# Trial notes on a nanobody against the chaperone Tir

The target surface covered by this nanobody is a sheet of strands with two characters. Greasy side chains run across its middle, while acidic, basic and polar residues sit among and around them. A binder therefore has to fill the greasy parts and answer the charges. The target is the molecular chaperone Tir from Spirochaetota, shown here as what may be a single domain. Structures and outcomes alike are computed, not measured: each verdict on binding reflects how a structure prediction model scored the modelled interface.

Target, Tir: MNVERIERYLLALAVTYEKVSEDVWIINDPDKGLNQIVLFVDESLLTVRTKVMNYPVTDDKKSLRLFRELLQLNRDLVHGAYAIEDDYIILMDTLELETMDREELQASLDAIGLGLAEHYDRLKQFLPGHEQEA

Starting nanobody: EVQLVESGGGVVQPGGSLRLSCVASRIIVRDRNMAWYRQTPGNQRDWLATILWFGRTDYADSVKGRFTVSRDNAKNTVYLQMNSLRPEDTALYYCRDFRYNYWGQGTLVTVSS

This is the structural model for those sequences.
């Protein structure tokens, strides 16, 4: 039921995706700015996740600047949030399956796509090989 | 460009085990959604197993409990451990990177008594 409903929403939104298991989808739609967005069902939630960058913490001063930047960017997001998971900076959202409609899924994907497109230039300065001085 | 090289295929008796390897170049497998597929002549490739960049794994019903996907980040390699092999597992096995739709050339597994 929920799996079929999610797939109907993805089709109606005209995003390019591939279903990779019963309850897992990968969106790869460069025209919409959606790169390797993973959707999966987790109990009562649809989880939306994408990796933004690898960031193993090696420099506390640089990391403090990055984490402040991420918190500031979170204020700009209509849906979802940047987060730290292991050595990754991720952009994620969670949607409650019972109440989710197509418009809420669209808003979540739009916010992630916009964030990836508009925030990358600010975040890339923290990648290895960029900004060597603190 | 990106190359995926599968290996570890061979001839094995029913009930046997094999471990397939997929060595990647120009991508880091830790950062990717990767999968294993298999194909018999005249048929489409069948999905078997996926390992997502954050470590979640998923399996087709036909192999669940017998096959395990994993990766070794130090070797930049994705594995498929295949146990309790059956004649119907005879196929050409491929690994795949979902981001750019890259495929390897495949490694042949033959299960015969």
């Amino acid at each position: 039921m929920n799996v079929e409903r999610i797939e109907r929403y993805l089709l109606a939104l005209a995003v390019t995706y591939e279903k990779v298991s019963e309850d897992v989808w990968i969106i790869n739609d460069p025209d919409k700015g959606l790169n390797q967005i993973v959707l999966f069902v987790d109990e009562s939630l649809l989880t939306v996740r994408t990796k933004v960058m690898n960031y193993p913490v090696t420099d506390d001063k640089k990391s403090l600047r990055l984490f402040r930047e991420l918190l500031q960017l979170n204020r700009d997001l209509v849906h979802g949030a940047y987060a730290i998971e292991d050595d990754y900076i991720i952009l994620m959202d969670t949607l409650e399956l019972e109440t989710m409609d197509r418009e809420e899924l669209q808003a979540s994907l739009d916010a992630i796509g916009l964030g990836l497109a508009e925030h990358y230039d600010r975040l890339k300065q923290f990648l290895p090989g960029h900004e060597q001085e603190a | 460009e990106v190359q995926l090289v599968e290996s570890g295929g061979g001839v094995v008796q029913p009930g046997g085990s094999l471990r397939l390897s997929c060595v990647a170049s120009r991508i880091i497998v830790r950062d990717r959604n990767m999968a294993w597929y298999r194909q018999t002549p005249g048929n489409q490739r069948d999905w078997l197993a996926t390992i997502l960049w954050f470590g979640r794994t998923d399996y087709a019903d036909s192999v669940k409990g017998r096959f395990t996907v994993s990766r070794d980040n130090a070797k930049n390699t994705v594995y498929l451990q295949m146990n309790s092999l059956r004649p119907e597992d005879t196929a050409l096995y491929y690994c795949r990177d979902f981001r750019y739709n890259y495929w390897g050339q495949g490694t042949l597994v033959t299960v015969s008594s």

Numbering runs sequentially along each chain, so it differs from the usual antibody schemes.

In the starting model, the binder's F98 (CDR3) lay against the target's E18, V20 and I26, and N33 (CDR1) also reached I26. F54 (CDR2) covered V38, F40 and R49, with W53 beside it on R49, T50, K51, Y88 and I90. Charge pairs joined binder D31 to target K51, R56 to D23, and R96 to E18. This design was the first parent sequence.

## Trial 1: R99->F

R99 sits in CDR3. In the parent sequence its backbone hydrogen-bonded to the target's N28, and its side chain lay against Q36. The substitution put an aromatic ring in place of a long, positively charged chain.

R99->F was predicted to destabilize the complex, and the parent sequence stayed. The model gave no reliable placement for F99, so its contacts cannot be read. The loss of a charged, polar side chain near polar Q36 may have contributed.

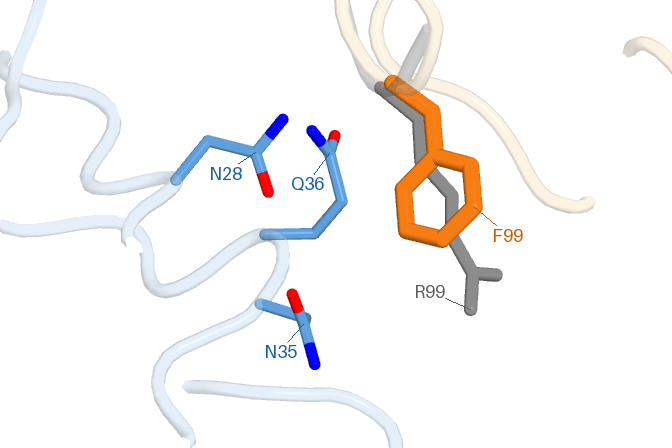
R99->F in close-up, with the old side chain gray, the new one orange, and target residues N28, N35 and Q36 blue. These views use one predicted model apiece and draw its polar contacts as dashes; some don't hold up in repeat predictions, and the text doesn't count them.

## Trial 2: R99->M

The same CDR3 position was tested with methionine, which is flexible like arginine but uncharged. The residue being replaced still had its backbone bond to N28 and its contact with Q36.

The variant scored below the parent sequence, which was kept. M99 still touched Q36, but the backbone bond to N28 was gone. As with phenylalanine, the positive charge was lost, which probably suits this polar patch less well.

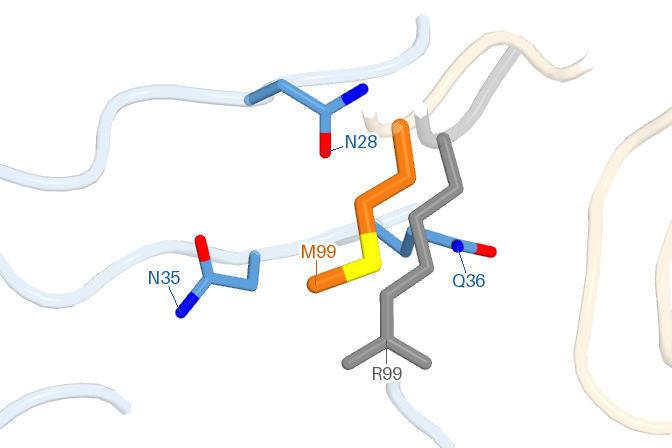
R99->M in close-up, with target residues N28, N35 and Q36.

## Trial 3: F54->A

F54, in CDR2, covered the target's V38, F40 and R49. Alanine keeps only a stub of that side chain.

The model scored this variant far below the parent sequence, so F54 remained. A54 had no dependable modelled position. The likely reason is size: alanine is too small to cover what the phenylalanine ring had covered.

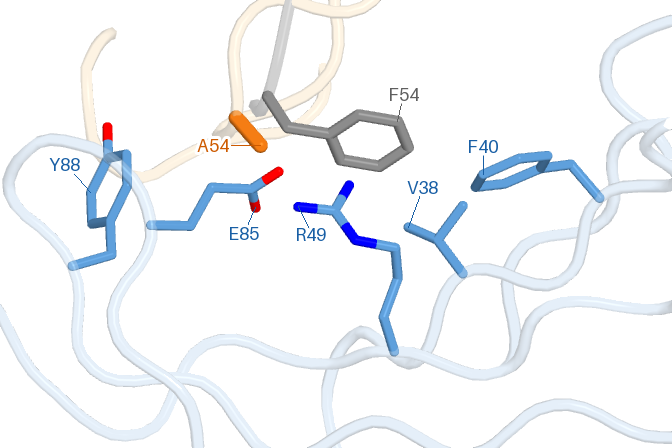
F54->A in close-up, with target residues V38, F40, R49, E85 and Y88.

## Trial 4: F54->L

Leucine was tried next in place of F54, against the same V38, F40 and R49. It is greasy and fairly large, but not aromatic.

F54->L was predicted to destabilize the complex, and the parent sequence carried on. L54 kept V38 and R49 but lost F40. Nearby, binder R56 also lost its contact with F40, and N33 lost its hydrogen bond to Q36, while D31 and W53 gained bonds to Q36. Leucine probably replaced the greasy character of phenylalanine without matching its broad aromatic face.

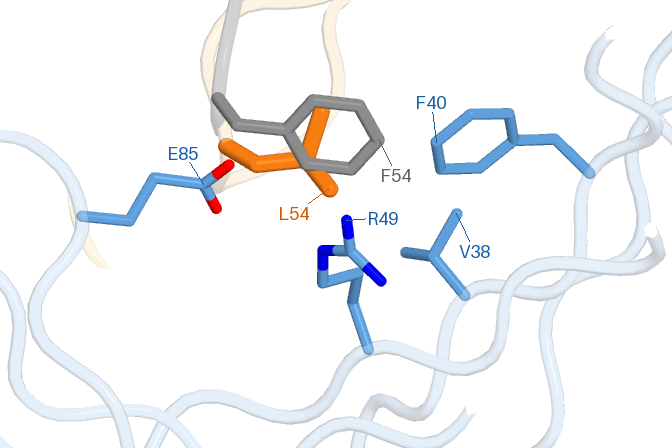
F54->L in close-up, with target residues V38, F40, R49 and E85.

## Trial 5: R56->L

R56, also in CDR2, formed a salt bridge with the target's D23 and lay against F40. Leucine could in principle still offer a greasy surface to F40, but it has no charge for D23.

The substitution scored far below the parent sequence and was not carried forward. No trustworthy pose came back for L56. Loss of the positive charge opposite D23 is the simplest explanation.

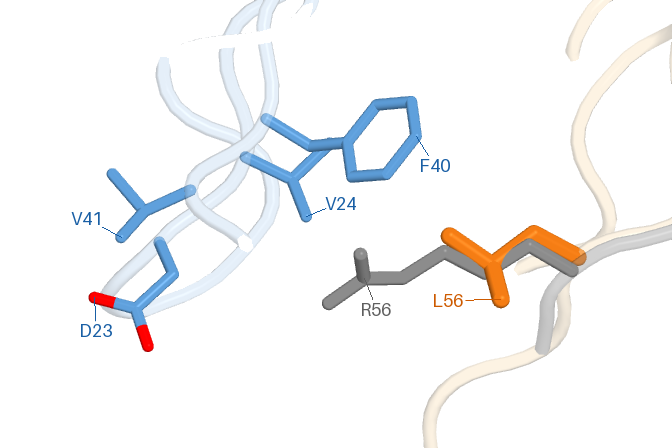
R56->L in close-up, with target residues D23, V24, F40 and V41.

## Trial 6: R56->V

Valine then replaced R56, the partner of D23 and neighbor of F40. It is uncharged like leucine, and shorter.

Again the complex was predicted to be strongly destabilized, and R56 stayed in the parent sequence. The position of V56 was too uncertain to interpret. The result fits the same inference: a greasy side chain cannot answer the acidic D23.

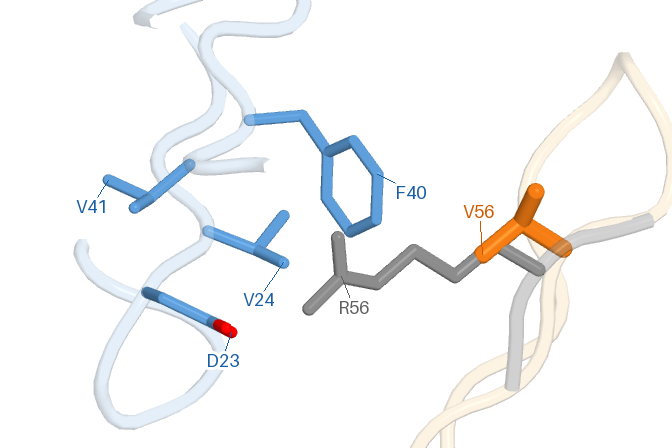
R56->V in close-up, with target residues D23, V24, F40 and V41.

## Trial 7: F54->S

Here F54, still resting on V38, F40 and R49, was exchanged for serine, which is both small and polar.

This variant landed far below the parent sequence, which was retained. The model did not settle on a placement for S54. Serine lacks the bulk and the greasy surface that V38 and F40 appear to favor, so a large loss is unsurprising.

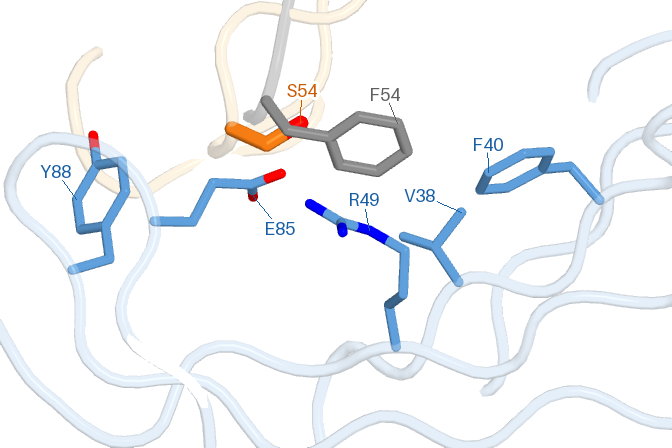
F54->S in close-up, with target residues V38, F40, R49, E85 and Y88.

## Trial 8: F98->D

F98, in CDR3, lay against the target's E18, V20 and I26. Aspartate exchanged its ring for a short, negatively charged side chain.

F98->D was predicted to destabilize the complex by a large margin, leaving the parent sequence unchanged. Its contacts could not be assigned with confidence. A negative charge is a poor match for greasy V20 and I26, and would probably be repelled by acidic E18.

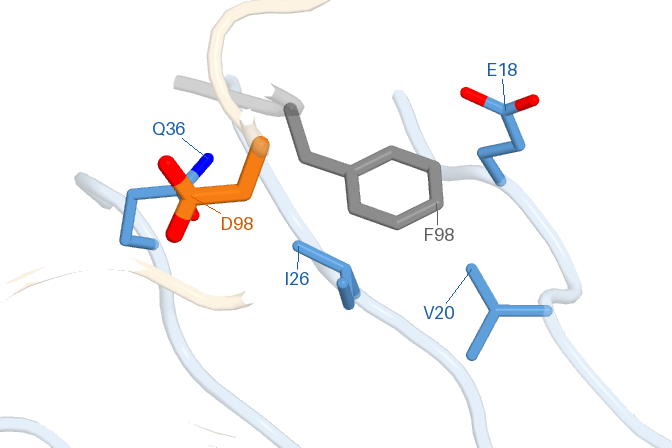
F98->D in close-up, with the variant laid onto the earlier design's pose and target residues E18, V20, I26 and Q36 shown.

## Trial 9: N33->L

N33, in CDR1, touched the target's I26 and hydrogen-bonded to Q36. Leucine might suit I26, but its side chain cannot form hydrogen bonds.

The model placed this variant far below the parent sequence, so N33 was kept. L33 had no clear pose. The loss of a polar partner for Q36 is a plausible cause, though no contacts were available to confirm it.

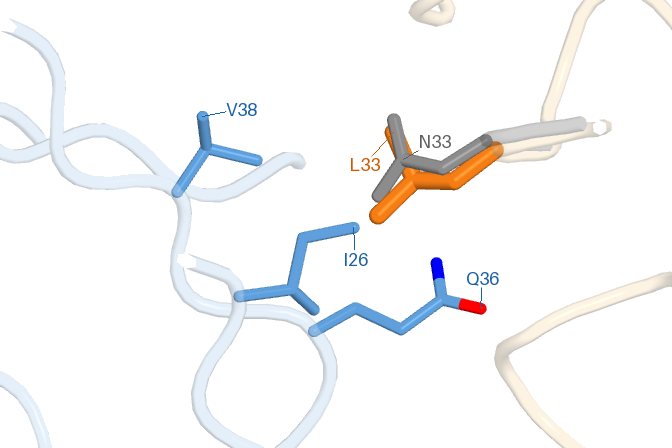
N33->L in close-up, with target residues I26, Q36 and V38.

## Trial 10: W53->F

W53, in CDR2, spread over the target's R49, T50, K51, Y88 and I90. Phenylalanine is also aromatic, but smaller.

The variant scored above the parent sequence and became the new parent. F53 kept all five contacts and added V38, while binder D31 lost its hydrogen bond to N54. The smaller ring may simply fit better in this mixed patch.

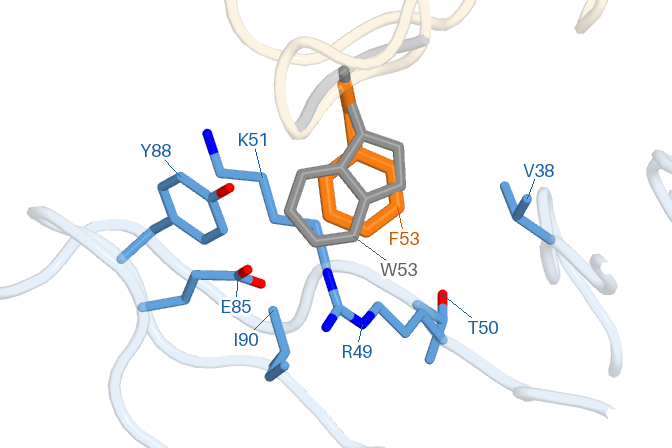
W53->F in close-up, with target residues V38, R49, T50, K51, E85, Y88 and I90.

## Trial 11: D31->F

With F53 now in the parent sequence, attention moved to D31 in CDR1. It formed a salt bridge with the target's K51 and lay against the same residue. Phenylalanine is larger and uncharged.

D31->F scored far below its parent, and D31 was kept. The modelled location of F31 was not reliable. Removing the negative charge that faced K51 is the likely problem.

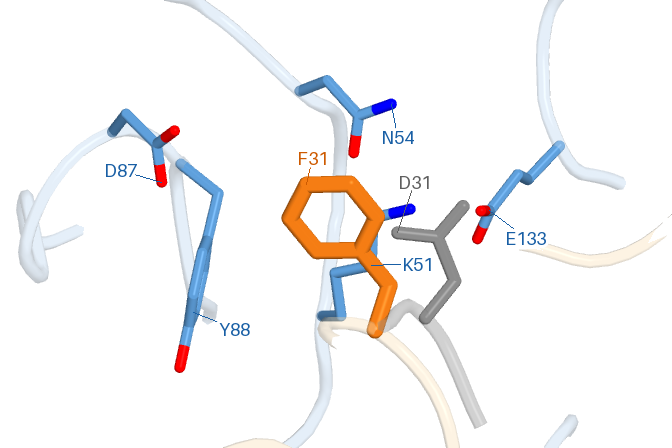
D31->F in close-up, with target residues K51, N54, D87, Y88 and E133.

## Trial 12: F98->P

F98 still covered E18, V20 and I26. Proline is smaller, and its ring is not aromatic.

A large drop was predicted, and the parent sequence did not change. P98 held on to E18 and I26 but lost V20. Elsewhere the binder gained contacts, including a hydrogen bond from Y37 to E18 and packing of L52 against V38. Those gains did not rescue the score. The smaller, non-aromatic side chain may be part of the reason, but the contacts alone do not account for so large a fall.

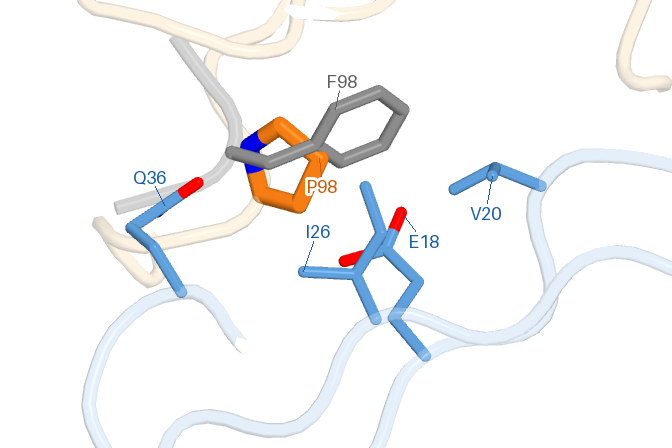
F98->P in close-up, with target residues E18, V20, I26 and Q36.

## Trial 13: F98->I

Isoleucine was placed where F98 met E18, V20 and I26. It is greasy and branched, without an aromatic ring.

F98->I was predicted to destabilize the complex, though the model did not mark this as a large loss. The parent sequence stayed. I98 kept V20 and I26 and lost E18. Greasy character seems to preserve part of this contact, while the missing aromatic ring probably costs some of it.

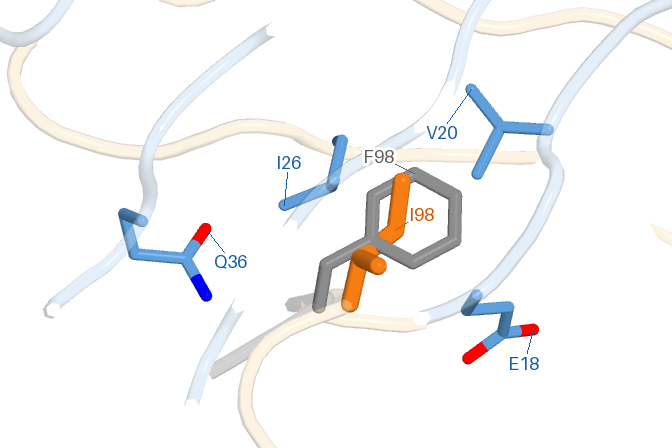
F98->I in close-up, with target residues E18, V20, I26 and Q36.

## Trial 14: F98->Y

The substitution at F98 was now tyrosine, facing the same E18, V20 and I26. Tyrosine keeps the aromatic ring and adds a polar hydroxyl group.

This variant was predicted to stabilize the complex by a wide margin, and it became the parent sequence. Y98 kept all three contacts, and its backbone gained a hydrogen bond to Q36. Binder Y37 now hydrogen-bonded to E18, and L52 lay against V38. An aromatic ring with some polarity probably suits a site that combines greasy residues with E18 and Q36.

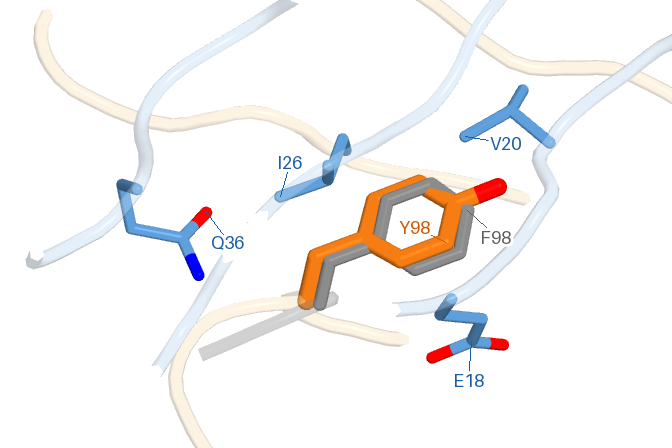
F98->Y in close-up, with target residues E18, V20, I26 and Q36.

## Trial 15: R56->N

In the new parent, R56 still paired with D23 and lay against F40. Asparagine is polar but shorter and uncharged.

R56->N fell far below the parent sequence and was dropped. N56 made no lasting contact with the target, and the backbone bond from Y98 to Q36 also disappeared. Polarity alone apparently could not replace the long, positively charged arginine.

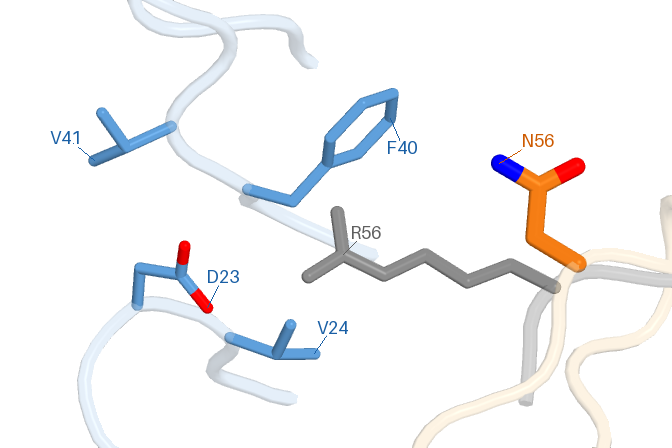
R56->N in close-up, with target residues D23, V24, F40 and V41.

## Trial 16: R96->Y

R96, in CDR3, formed a salt bridge with the target's E18. Tyrosine can form hydrogen bonds but carries no positive charge.

The complex was predicted to be far less stable, so R96 remained. Y96 did hydrogen-bond to E18, but the bond from Y37 to that residue was lost. A neutral partner is probably a weaker answer to E18 than a positive charge.

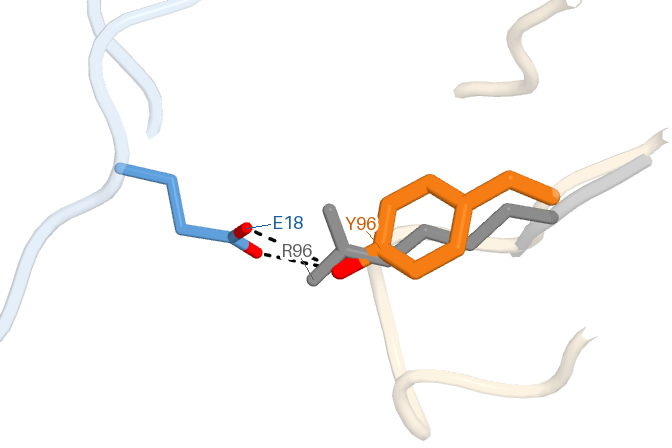
R96->Y in close-up, with target residue E18.

## Trial 17: F54->I

F54 still covered V38, F40 and R49 when isoleucine was tried in its place. The side chain stays greasy but loses its aromatic ring.

Its score was far below that of the parent sequence, which was kept. I54 touched F40 and R49 but not V38. N33 and Y37 lost their hydrogen bonds to Q36 and E18, and F53 lost I90, despite new contacts from R30 and D31. Isoleucine probably covers this patch less fully than the flat phenylalanine ring.

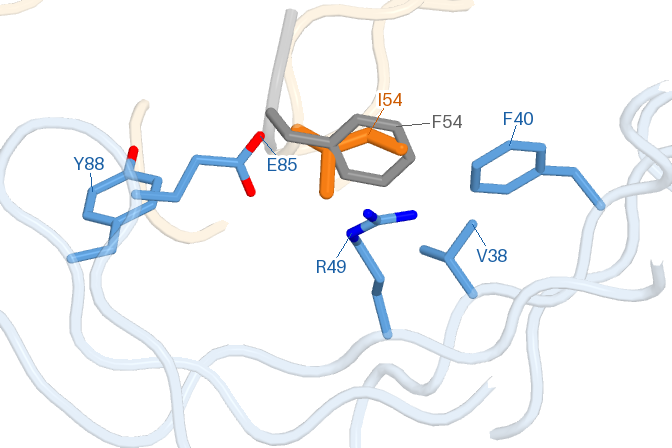
F54->I in close-up, with target residues V38, F40, R49, E85 and Y88.

## Trial 18: Y98->L

Y98 lay against E18, V20 and I26, with its backbone bonded to Q36. Leucine is greasy, but has neither an aromatic ring nor a hydroxyl group.

Y98->L was predicted to destabilize the complex strongly, and Y98 stayed. L98 kept I26 and the backbone bond to Q36, but lost E18 and V20. Contacts from T50 to V20 and from L52 to V38 went too, as did a hydrogen bond from D58 to S21. The loss of the aromatic ring is the likeliest common thread.

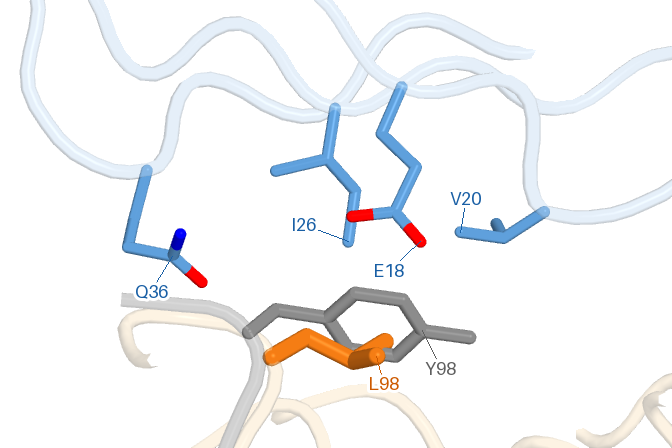
Y98->L in close-up, with target residues E18, V20, I26 and Q36.

## The final design

The best design overall was the parent sequence left after the last trial, carrying W53->F and F98->Y. It scored far above the starting nanobody.

Final nanobody: EVQLVESGGGVVQPGGSLRLSCVASRIIVRDRNMAWYRQTPGNQRDWLATILFFGRTDYADSVKGRFTVSRDNAKNTVYLQMNSLRPEDTALYYCRDYRYNYWGQGTLVTVSS

Its interface was modelled with confidence. Besides the contacts already described, R30 formed a salt bridge with the target's D87, and R99 formed one with E133.

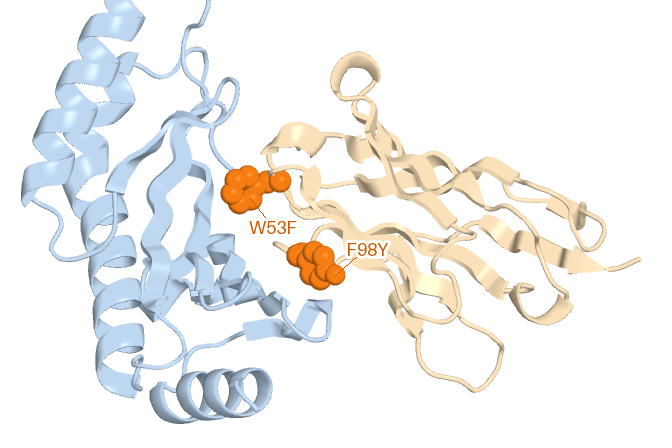
The whole final complex, with the target pale blue, the binder pale orange, and the side chains that differ from the start as orange spheres.

## What this target wants from a binder

The predictions favor aromatic side chains at three binder positions. At 54, phenylalanine outscored alanine, serine, leucine and isoleucine, so greasiness alone was not enough over V38, F40 and R49. At 98, tyrosine did best and phenylalanine came next; aspartate, proline, isoleucine and leucine all lost ground against the parent of their trial. At 53, phenylalanine was preferred to tryptophan, the only comparison made there.

They also favor charges that answer the target's own. Arginine at 56 suits D23, and leucine, valine and asparagine all failed to replace it. Arginine at 96 suits E18, and aspartate at 31 suits K51, though each rests on a single substitution. Arginine at 99 outscored phenylalanine and methionine, and asparagine at 33, which bonds to Q36, outscored leucine.

What to avoid follows from this: small or polar side chains at 54, a negative charge or a non-aromatic side chain at 98, and neutral replacements for the charged residues at 31, 56, 96 and 99. Lysine was never tried at the arginine positions, so whether any positive charge would serve there remains open. So does whether the final design binds at all, which only an experiment could show.